Editing a minibinder against serine protease Do

The target is serine protease Do from Rhodopirellula sp. SWK7, possibly a single domain of it.

Target sequence: MKEEAVKKIADVAEQAETKAAEAKEIAEEAIGDVRTESAKVADRVKRPAWVGAKMESSSLVILSMVPFSPAAVSELKIGDQVISINGKQVHTIQDVKERLSATGAGEKMRLVISRGGVSRSISLTLGSMEDKQAVTSR

Starting binder: SEELERLLEFIIRAIDSGDPREVRRAMRRLGRFMERMRRSGNASEEIYQALVRLYRALFRLRRALIRMYMAMGMAANQ

Backbone model:
């Protein structure tokens, strides 16, 4: 009778502990998700990037480059047609803008371009908006 | 004993609810029951100590639920 009551009380306490462990696990998963999303946002907002190339909007062909820009100091040439950026094919100027916004200043960007009908892979390091100001404000 | 059984059923429902407000209400009822047992002098020490352990378990559950609720709220605002 006393032993049965003590056992019932202990069983309820165990149920509470099990539920607490479940709640803690859920909280840890949710906190991990928030940290991951916050890191993605901080990366994108913190470091807007600059390339310094102008391209024809329908063909994605390089028309010009700003002297001393990331594009101009890379192996990219006027007349190159951009096929993919960081392993993802691009078809519109908006696609290009989206890939650029996903890549921060100082990071490397891998391009596949067509030059004279031959595909080539080119890597370039993106500049910052401070770099753009330094180059263009003279 | 019947009072104790009804109290334990209430506490089980509070645990199952996953609602920290329900757990708080259960802890208050348990606390009042434990206080009456001490004042009456009729309580088995073994039963009292089991109730103390239950109260501590409910306290930990309430805190875990509040933390879960807060964490889920932050995720939902993403």
């Amino acid at each position: 009778m006393k032993e049965e009551a003590v056992k019932k009380i202990a069983d309820v306490a165990e149920q509470a502990e099990t539920k607490a462990a479940e709640a803690k696990e859920i909280a840890e998963e949710a906190i991990g998700d928030v940290r991951t999303e916050s890191a993605k946002v901080a990366d994108r907002v913190k470091r807007p990037a600059w390339v310094g190339a102008k391209m024809e909007s329908s063909s994605l062909v390089i028309l010009s480059m700003v002297p001393f820009s990331p594009a101009a100091v890379s192996e990219l040439k006027i007349g190159d047609q951009v096929i993919s950026i960081n392993g993802k094919q691009v078809h519109t100027i908006q696609d290009v803008k989206e890939r650029l916004s996903a890549t921060g200043a100082g990071e490397k960007m891998r391009l596949v371009i067509s030059r004279g009908g031959v595909s080539r892979s080119i890597s370039l390091t993106l500049g910052s908006m401070e770099d753009k100001q330094a180059v263009t404000s003279r | 004993s019947e009072e104790l059984e009804r109290l334990l059923e209430f506490i089980i429902r509070a645990i199952d609810s996953g609602d920290p407000r329900e757990v708080r209400r259960a802890m208050r009822r348990l606390g009042r029951f434990m206080e009456r047992m001490r004042r009456s002098g009729n309580a088995s020490e073994e039963i009292y100590q089991a109730l103390v352990r239950l109260y501590r378990a409910l306290f930990r559950l309430r805190r875990a639920l509040i933390r879960m609720y807060m964490a889920m709220g932050m995720a939902a605002n993403q």

Every structure and every effect on binding described here comes from computational prediction, not laboratory testing.

The first mutant combines Asp16→Ser and Ala57→Leu, and the predicted change in binding is a decrease. In the starting design, Asp16 on the binder's first helix only grazes the target's Lys19, while Ala57 on its third helix rests against the target's Ala13 and Glu17. Leucine may be too bulky for that spot, or the lost negative charge near the lysine may matter. The mutant cannot be placed reliably on the target, so neither idea can be checked. The starting design remains the incumbent, the best so far.

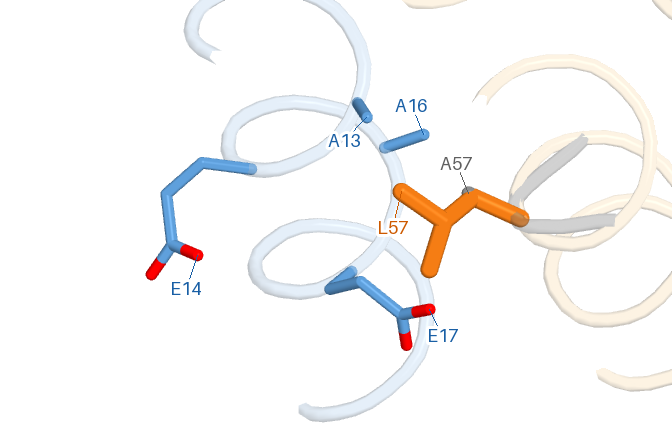
Ala57→Leu, overlaid on the earlier pose near the target's Ala13, Glu14, Ala16 and Glu17, with the old side chain gray, the new one orange and target residues blue. In every panel, a dashed line is a polar contact in that particular model; a bond that most other predictions lack is treated as absent in the text.

Next come Glu35→Arg and Phe59→Arg, with predicted binding on par with the incumbent's. These positions, on the binder's second and third helices, make no consistent contact with the target before or after. The added positive charges apparently find no partner in this pose, and neither edit is kept.

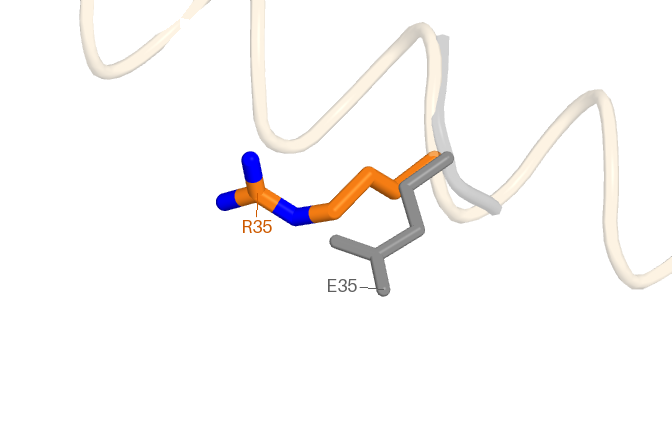
Glu35→Arg, with no target residue close enough to draw.

Together, Leu8→Tyr and Leu58→Ala are predicted to hinder binding. The binder's Leu8 lies against the target's Lys8 and Ile9, and Leu58 just brushes the target's Ala16. The mutant has no dependable pose. Tyrosine could push a polar hydroxyl into a greasy contact, and trimming Leu58 could loosen the binder's own core, but the two effects cannot be separated.

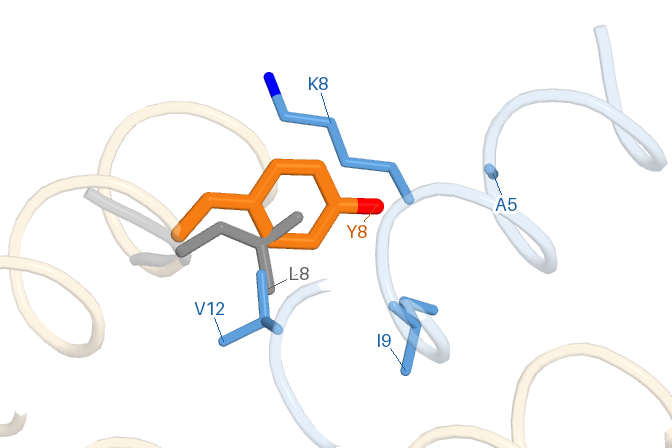
Leu8→Tyr beside the target's Ala5, Lys8, Ile9 and Val12.

For Ala57→Ser with Ala76→Pro, the predicted change in binding is essentially none. Serine keeps alanine's contacts with the target's Ala13 and Glu17 and adds a hydrogen bond to the glutamate, while the proline, in the binder's tail, stays clear of the target as alanine did. The pose shifts, bringing the binder's Ile47 to the target's Ala5 and its Phe59 to Val135. A small polar residue seems tolerable at 57, but the incumbent stays.

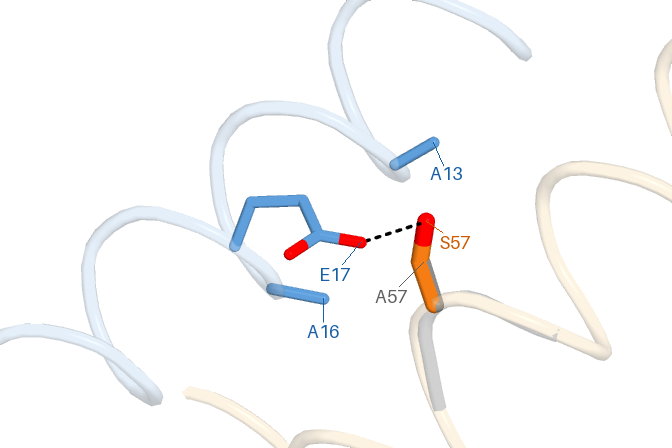
Ala57→Ser with the target's Ala13, Ala16 and Glu17, the old binder overlaid on the new pose.

The mutant carrying Glu45→Arg and Arg60→Asn is predicted to bind far more strongly than the incumbent. Position 45, early in the binder's third helix, has no lasting target contact in either form. Arg60 had a salt bridge to the target's Glu17, whereas Asn60 merely skims the target's Ala20. The binder's Arg53 now takes over that salt bridge and also leans on the target's Ala13. Perhaps the helix sits better with the bridge made two turns earlier, though the contacts do not fully explain so large a gain. Both edits go into the new incumbent.

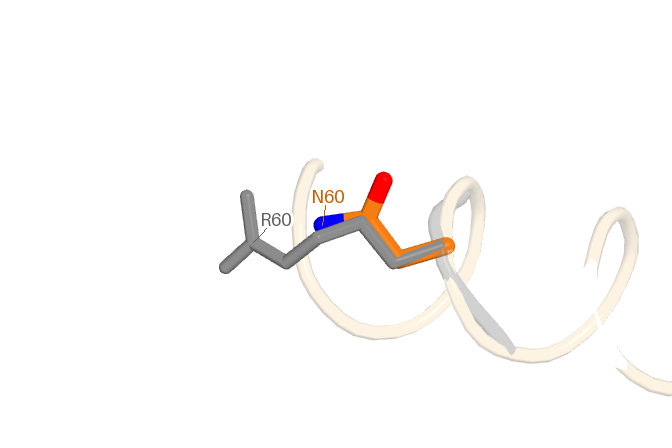
Arg60→Asn, with no target residue near enough to show.

On this background, Glu35→Arg, Tyr48→Gln and Phe59→Arg are predicted to help binding greatly. None of these positions held a steady contact before. Now the pose shifts, and the binder's Arg35 lies along the target's Ala134, Val135 and Ser137, hydrogen bonding to the backbone of Ala134 and to both backbone and side chain of Ser137. Gln48 nestles against the target's Pro67 and Phe68 and hydrogen bonds to the latter's backbone, while Arg59 forms a salt bridge with the target's Asp131. The binder's Met34 and Met37 also reach Phe68, with Met34 touching Val135 too, although its Ile47 lets go of the target's Lys2.

The binder has gained a second patch, where long polar side chains suit exposed backbone and methionines suit an aromatic ring. The same two arginines made no difference earlier, so they probably depend on Gln48, on the edits at 45 and 60, or on both. All three edits are carried forward in the new incumbent.

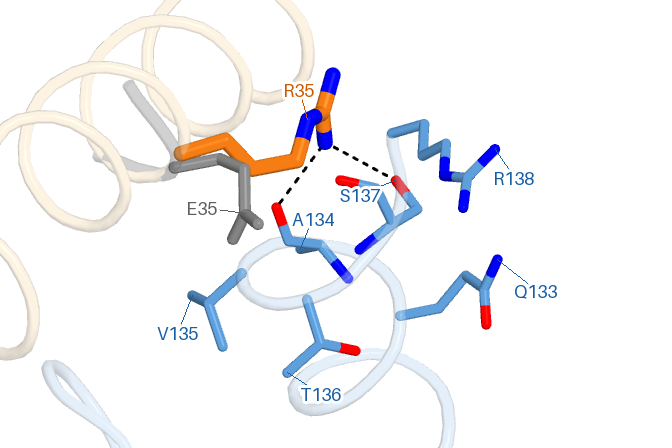
Glu35→Arg alongside the target's stretch from Gln133 to Arg138.

With Leu8→Phe and Arg63→Gln, predicted binding shows no real change. Phenylalanine covers the same target residues as leucine, Lys8, Ile9 and Val12, so an aromatic ring can fit here. Gln63 removes a positive charge that sat near the target's Arg47, but the binder's Leu4 loses the target's Ile9 and its Glu5 loses a salt bridge to Lys8. Small gains and losses may cancel, and the incumbent stands.

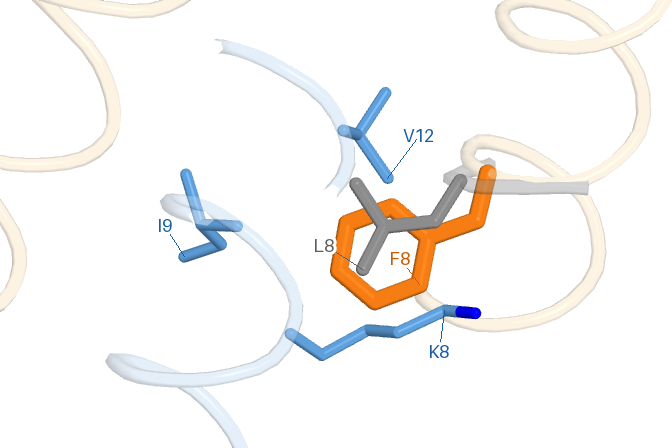
Leu8→Phe against the target's Lys8, Ile9 and Val12.

The mutant with Gln49→Ile, Ala57→Leu and Ala71→Val is expected to bind more weakly than the incumbent. Ile49 still touches the target's Val73 but cannot make glutamine's hydrogen bond to its backbone. Leu57 keeps the target's Ala13 and Glu17, and Val71 keeps Ala27 and Ile31, so their extra bulk finds no new partners. Meanwhile the binder's Met34 leaves the target's Val135 and its Arg53 leaves Ala13. The lost hydrogen bond and a slight wedging apart of the surfaces are both plausible causes.

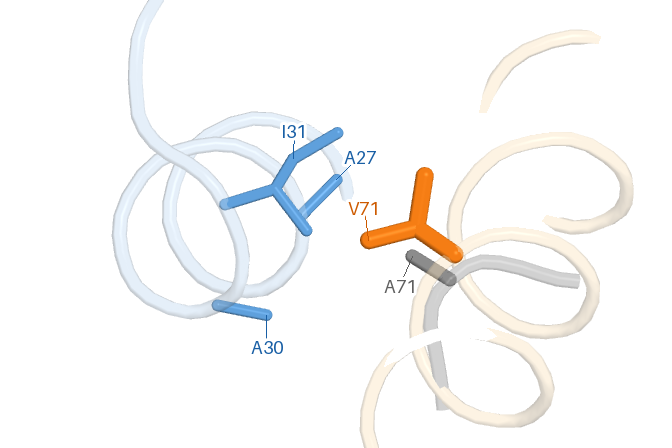
Ala71→Val next to the target's Ala27, Ala30 and Ile31.

For this binder, Met37→Ala, Gln48→Trp and Ala64→Glu are predicted to hurt binding. Ala37 no longer reaches the target's Phe68, and Trp48 keeps none of glutamine's contacts with Pro67 and Phe68. The binder adopts a different pose, with Glu64 touching the target's Lys19, Ala20 and Ala23 where alanine met only Ala20. Removing two supports around Phe68 at once is the likely problem.

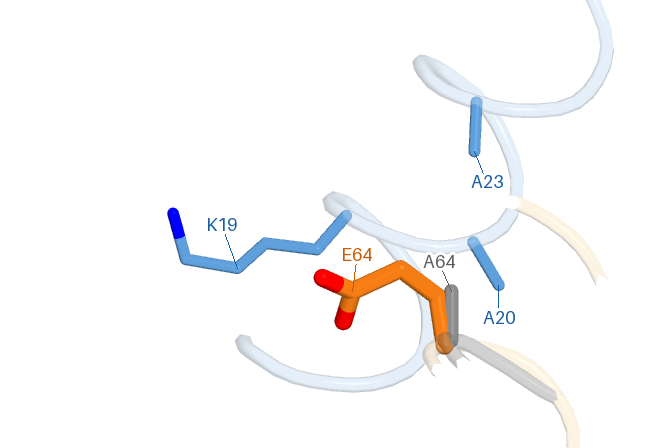
Ala64→Glu with the target's Lys19, Ala20 and Ala23.

Glu5→Val, Ile12→Val and Leu54→Val bring a large predicted decrease in binding. In the incumbent, Glu5 pairs with the target's Lys8, Ile12 meets Val12, and Leu54 spans Ile9, Val12 and Ala13. No trustworthy pose emerges for the mutant. Valine is shorter than either hydrophobic residue it replaces and a poorer helix former, so the fit against the target's long first helix probably suffers.

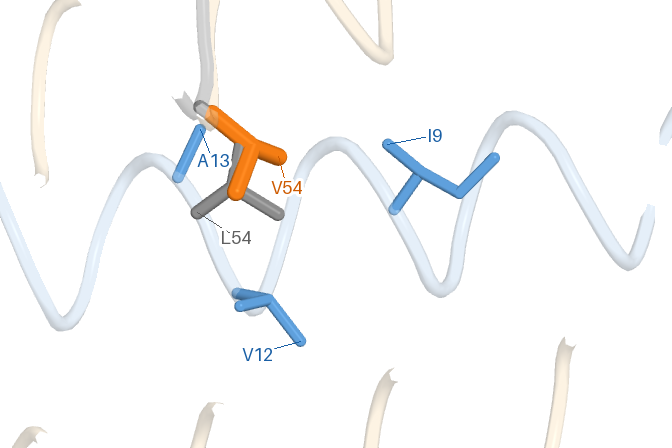
Leu54→Val facing the target's Ile9, Val12 and Ala13.

The Gln48→Met and Leu54→Ala mutant has much weaker predicted binding than the incumbent. Methionine is close to glutamine in size but lacks its amide, and it loses the target's Pro67 and Phe68. Ala54 only grazes the target's Ile9 and Ala13, which leucine covered along with Val12. The pose shifts, the binder's Met34 comes off the target's Phe68 and Val135, and its Arg35 loses the hydrogen bond to Ala134. Both patches are damaged, so neither edit can be singled out.

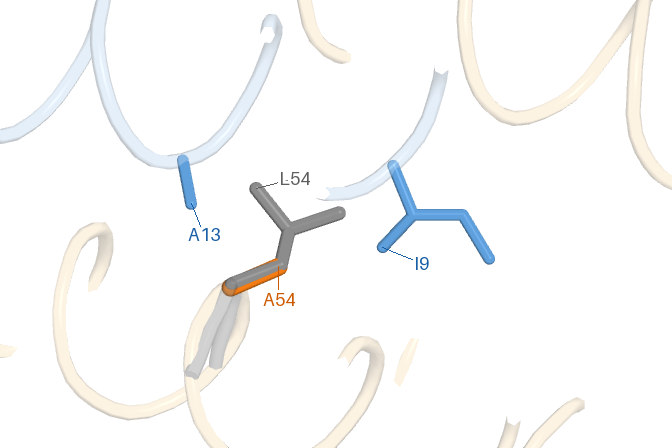
Leu54→Ala with the target's Ile9 and Ala13.

Ile12→Glu with Arg35→Asp is predicted to hinder binding severely. The binder's Glu12 still meets the target's Val12 and gains a hydrogen bond to Gln15, but it puts a charge against a hydrophobic side chain. Asp35 retains only a contact with the target's Val135, giving up arginine's hydrogen bonds to Ala134 and Ser137. Aspartate is short and cannot donate such bonds, which may account for much of the loss.

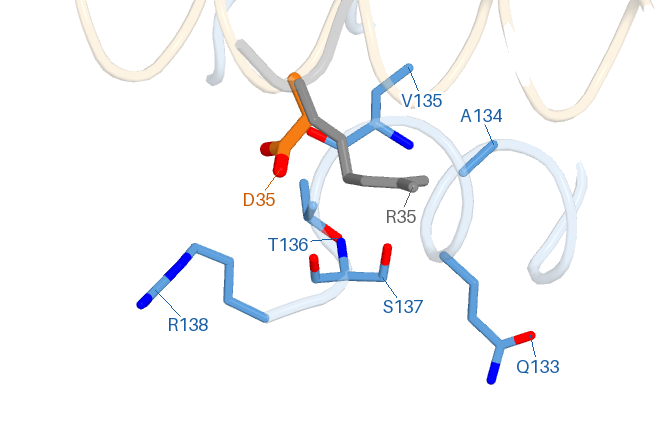
Arg35→Asp beside the target's Gln133 to Arg138.

For Leu4→Arg and Ala57→Leu, the computed change is a steep drop in binding. The binder's Leu4 had rested on the target's Ile9, a poor partner for a charged residue, and Ala57 on Ala13 and Glu17. The mutant cannot be positioned with any confidence. Leucine at 57 has now appeared in three weaker mutants, which suggests crowding, although it has always come with other edits.

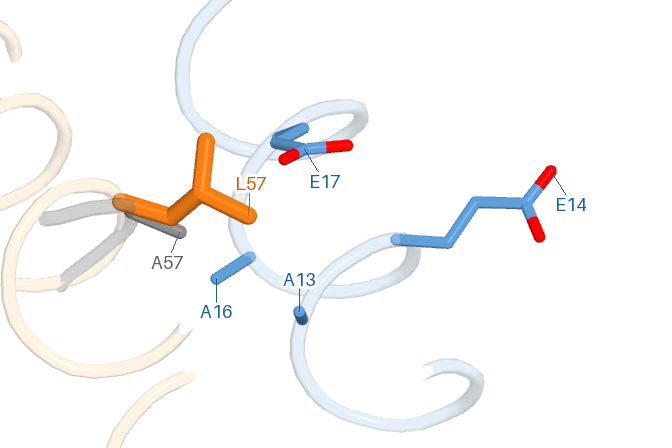
Ala57→Leu, overlaid on the earlier pose near the target's Ala13, Glu14, Ala16 and Glu17.

The mutant with Glu46→Lys and Ala64→Leu is modelled as binding about as well as the incumbent. The binder's position 46 just brushes the target's Val6 with either charge. Leu64 keeps the target's Ala20 and extends to Lys24, so there appears to be room here. Elsewhere the binder's Leu4 gains the target's Ala5 while its Ala57 loses Ala13. Neither edit is adopted.

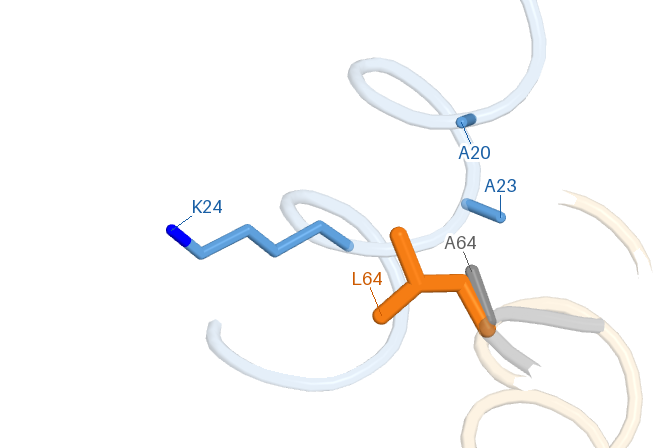
Ala64→Leu near the target's Ala20, Ala23 and Lys24.

Gln48→Val and Arg59→His are predicted to hurt binding badly. Valine loses the target's Pro67 and Phe68, and histidine, shorter than arginine and mostly uncharged, loses the salt bridge to Asp131. The binder's Met34 again slips off the target's Phe68 and Val135, and its Arg35 off the backbone of Ala134, suggesting that these contacts hold one another in place. New contacts from the binder's terminal Gln78 to the target's Val34 and Glu37 do not compensate.

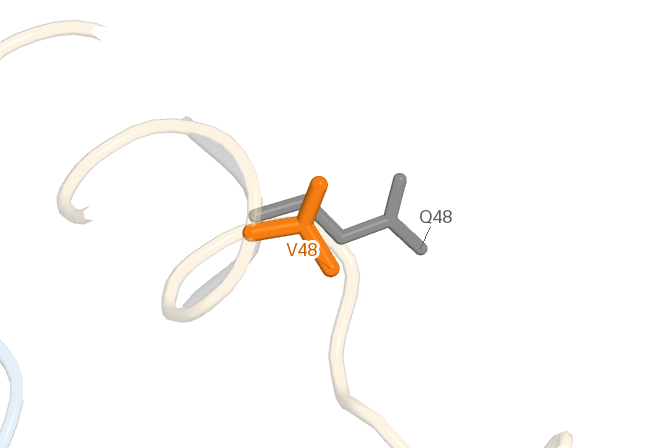
Gln48→Val, with no target residue within drawing range.

With Arg35→Tyr, Ala57→Tyr and Asn60→Arg, predicted binding falls sharply. The binder takes up a different pose, in which Tyr35 holds none of arginine's contacts. Tyr57 lies on the target's Ile26, Ala27 and Ala30, several turns from alanine's old place, and the restored Arg60 only skims the target's Ala23 and Ile26. A large ring at 57 may not fit the original site, just as the hydrogen bonds from 35 are no longer there to hold the binder in place.

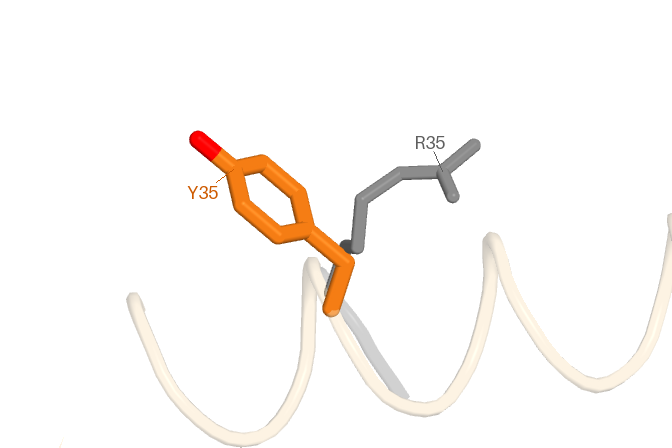
Arg35→Tyr, with no target residue close enough to appear.

The Glu5→Asp and Leu8→Phe mutant is predicted to be level with the incumbent. Phe8 again matches leucine's contacts with the target's Lys8, Ile9 and Val12, and the binder's Leu4 again loses Ile9. The shorter Asp5 gives up the salt bridge to the target's Lys8, which therefore looks dispensable. The incumbent is unchanged.

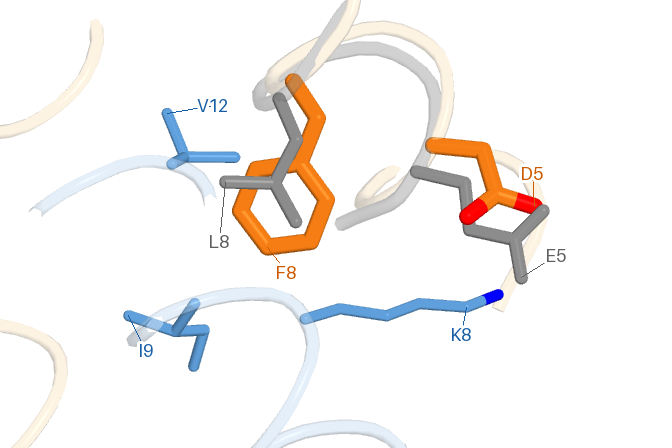
Leu8→Phe and Glu5→Asp with the target's Lys8, Ile9 and Val12.

Arg53→Trp and Tyr55→Arg are predicted to be a major hindrance to binding. Tryptophan loses arginine's salt bridge to the target's Glu17 and its contact with Ala13, while Arg55 loses tyrosine's contact with the target's Ala134. The pose shifts and the binder's Ser44 meets the target's Lys2, but its Met34 leaves Phe68 and Val135 and its Arg35 leaves the backbone of Ala134. Each edit removes a hold on a different patch, so either could be responsible.

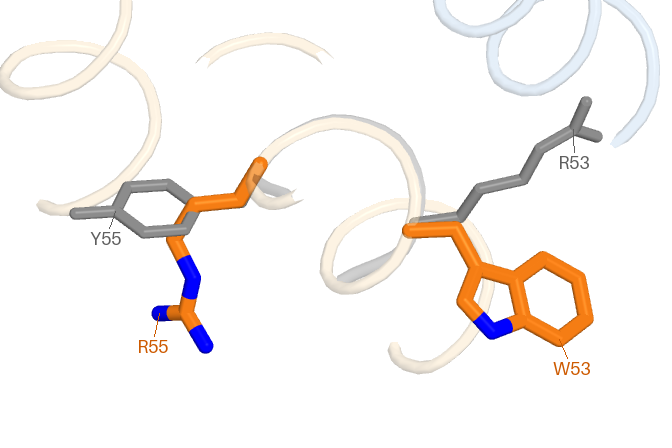
Arg53→Trp and Tyr55→Arg, with no target residue near enough to draw.

The best design overall carries Glu35→Arg, Glu45→Arg, Tyr48→Gln, Phe59→Arg and Arg60→Asn. It has a confidently modelled interface and is predicted to bind far better than the start.

Final binder: SEELERLLEFIIRAIDSGDPREVRRAMRRLGRFMRRMRRSGNASREIQQALVRLYRALRNLRRALIRMYMAMGMAANQ

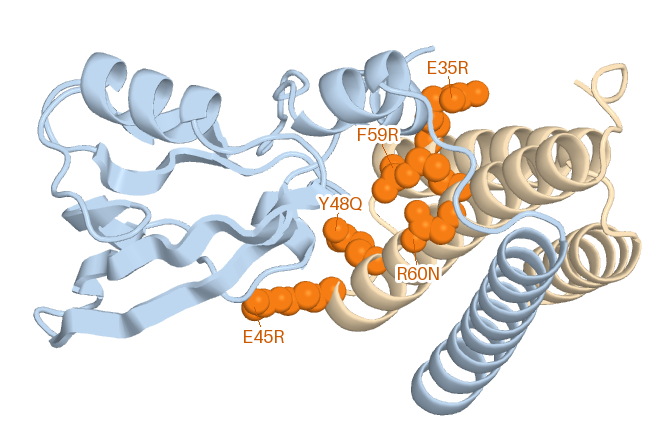
The whole final complex, with the target pale blue, the binder pale orange and the side chains that differ from the start as orange spheres.

The predictions favor a binder that holds two surfaces of this target at once. Along the target's long first helix, from Ile9 to Ile31, they favor hydrophobic side chains: leucine or phenylalanine at binder position 8, isoleucine at 12 and leucine at 4 and 54, supported by Ile15, Leu61 and Met68. Position 57 does best small, as alanine or serine, while 64 has room for leucine. The target's Glu17 is well served by arginine at binder position 53, with asparagine at 60.

On the second surface, the target's Phe68 is surrounded by the binder's Met34, Met37 and Gln48. Long polar side chains do the rest: Gln48 bonds to the backbone of the target's Phe68, Gln49 to Val73, Arg45 to Ser74, and Arg35 to Ala134 and Ser137, while Arg59 pairs with Asp131 and Tyr55 rests on Ala134. Since edits always came in groups, these individual roles are inferences. The predictions argue against bulk at 57, shorter side chains at 54, charges at 4 and 12, hydrophobic replacements for Gln48, and giving up the arginines at 35, 53 and 59.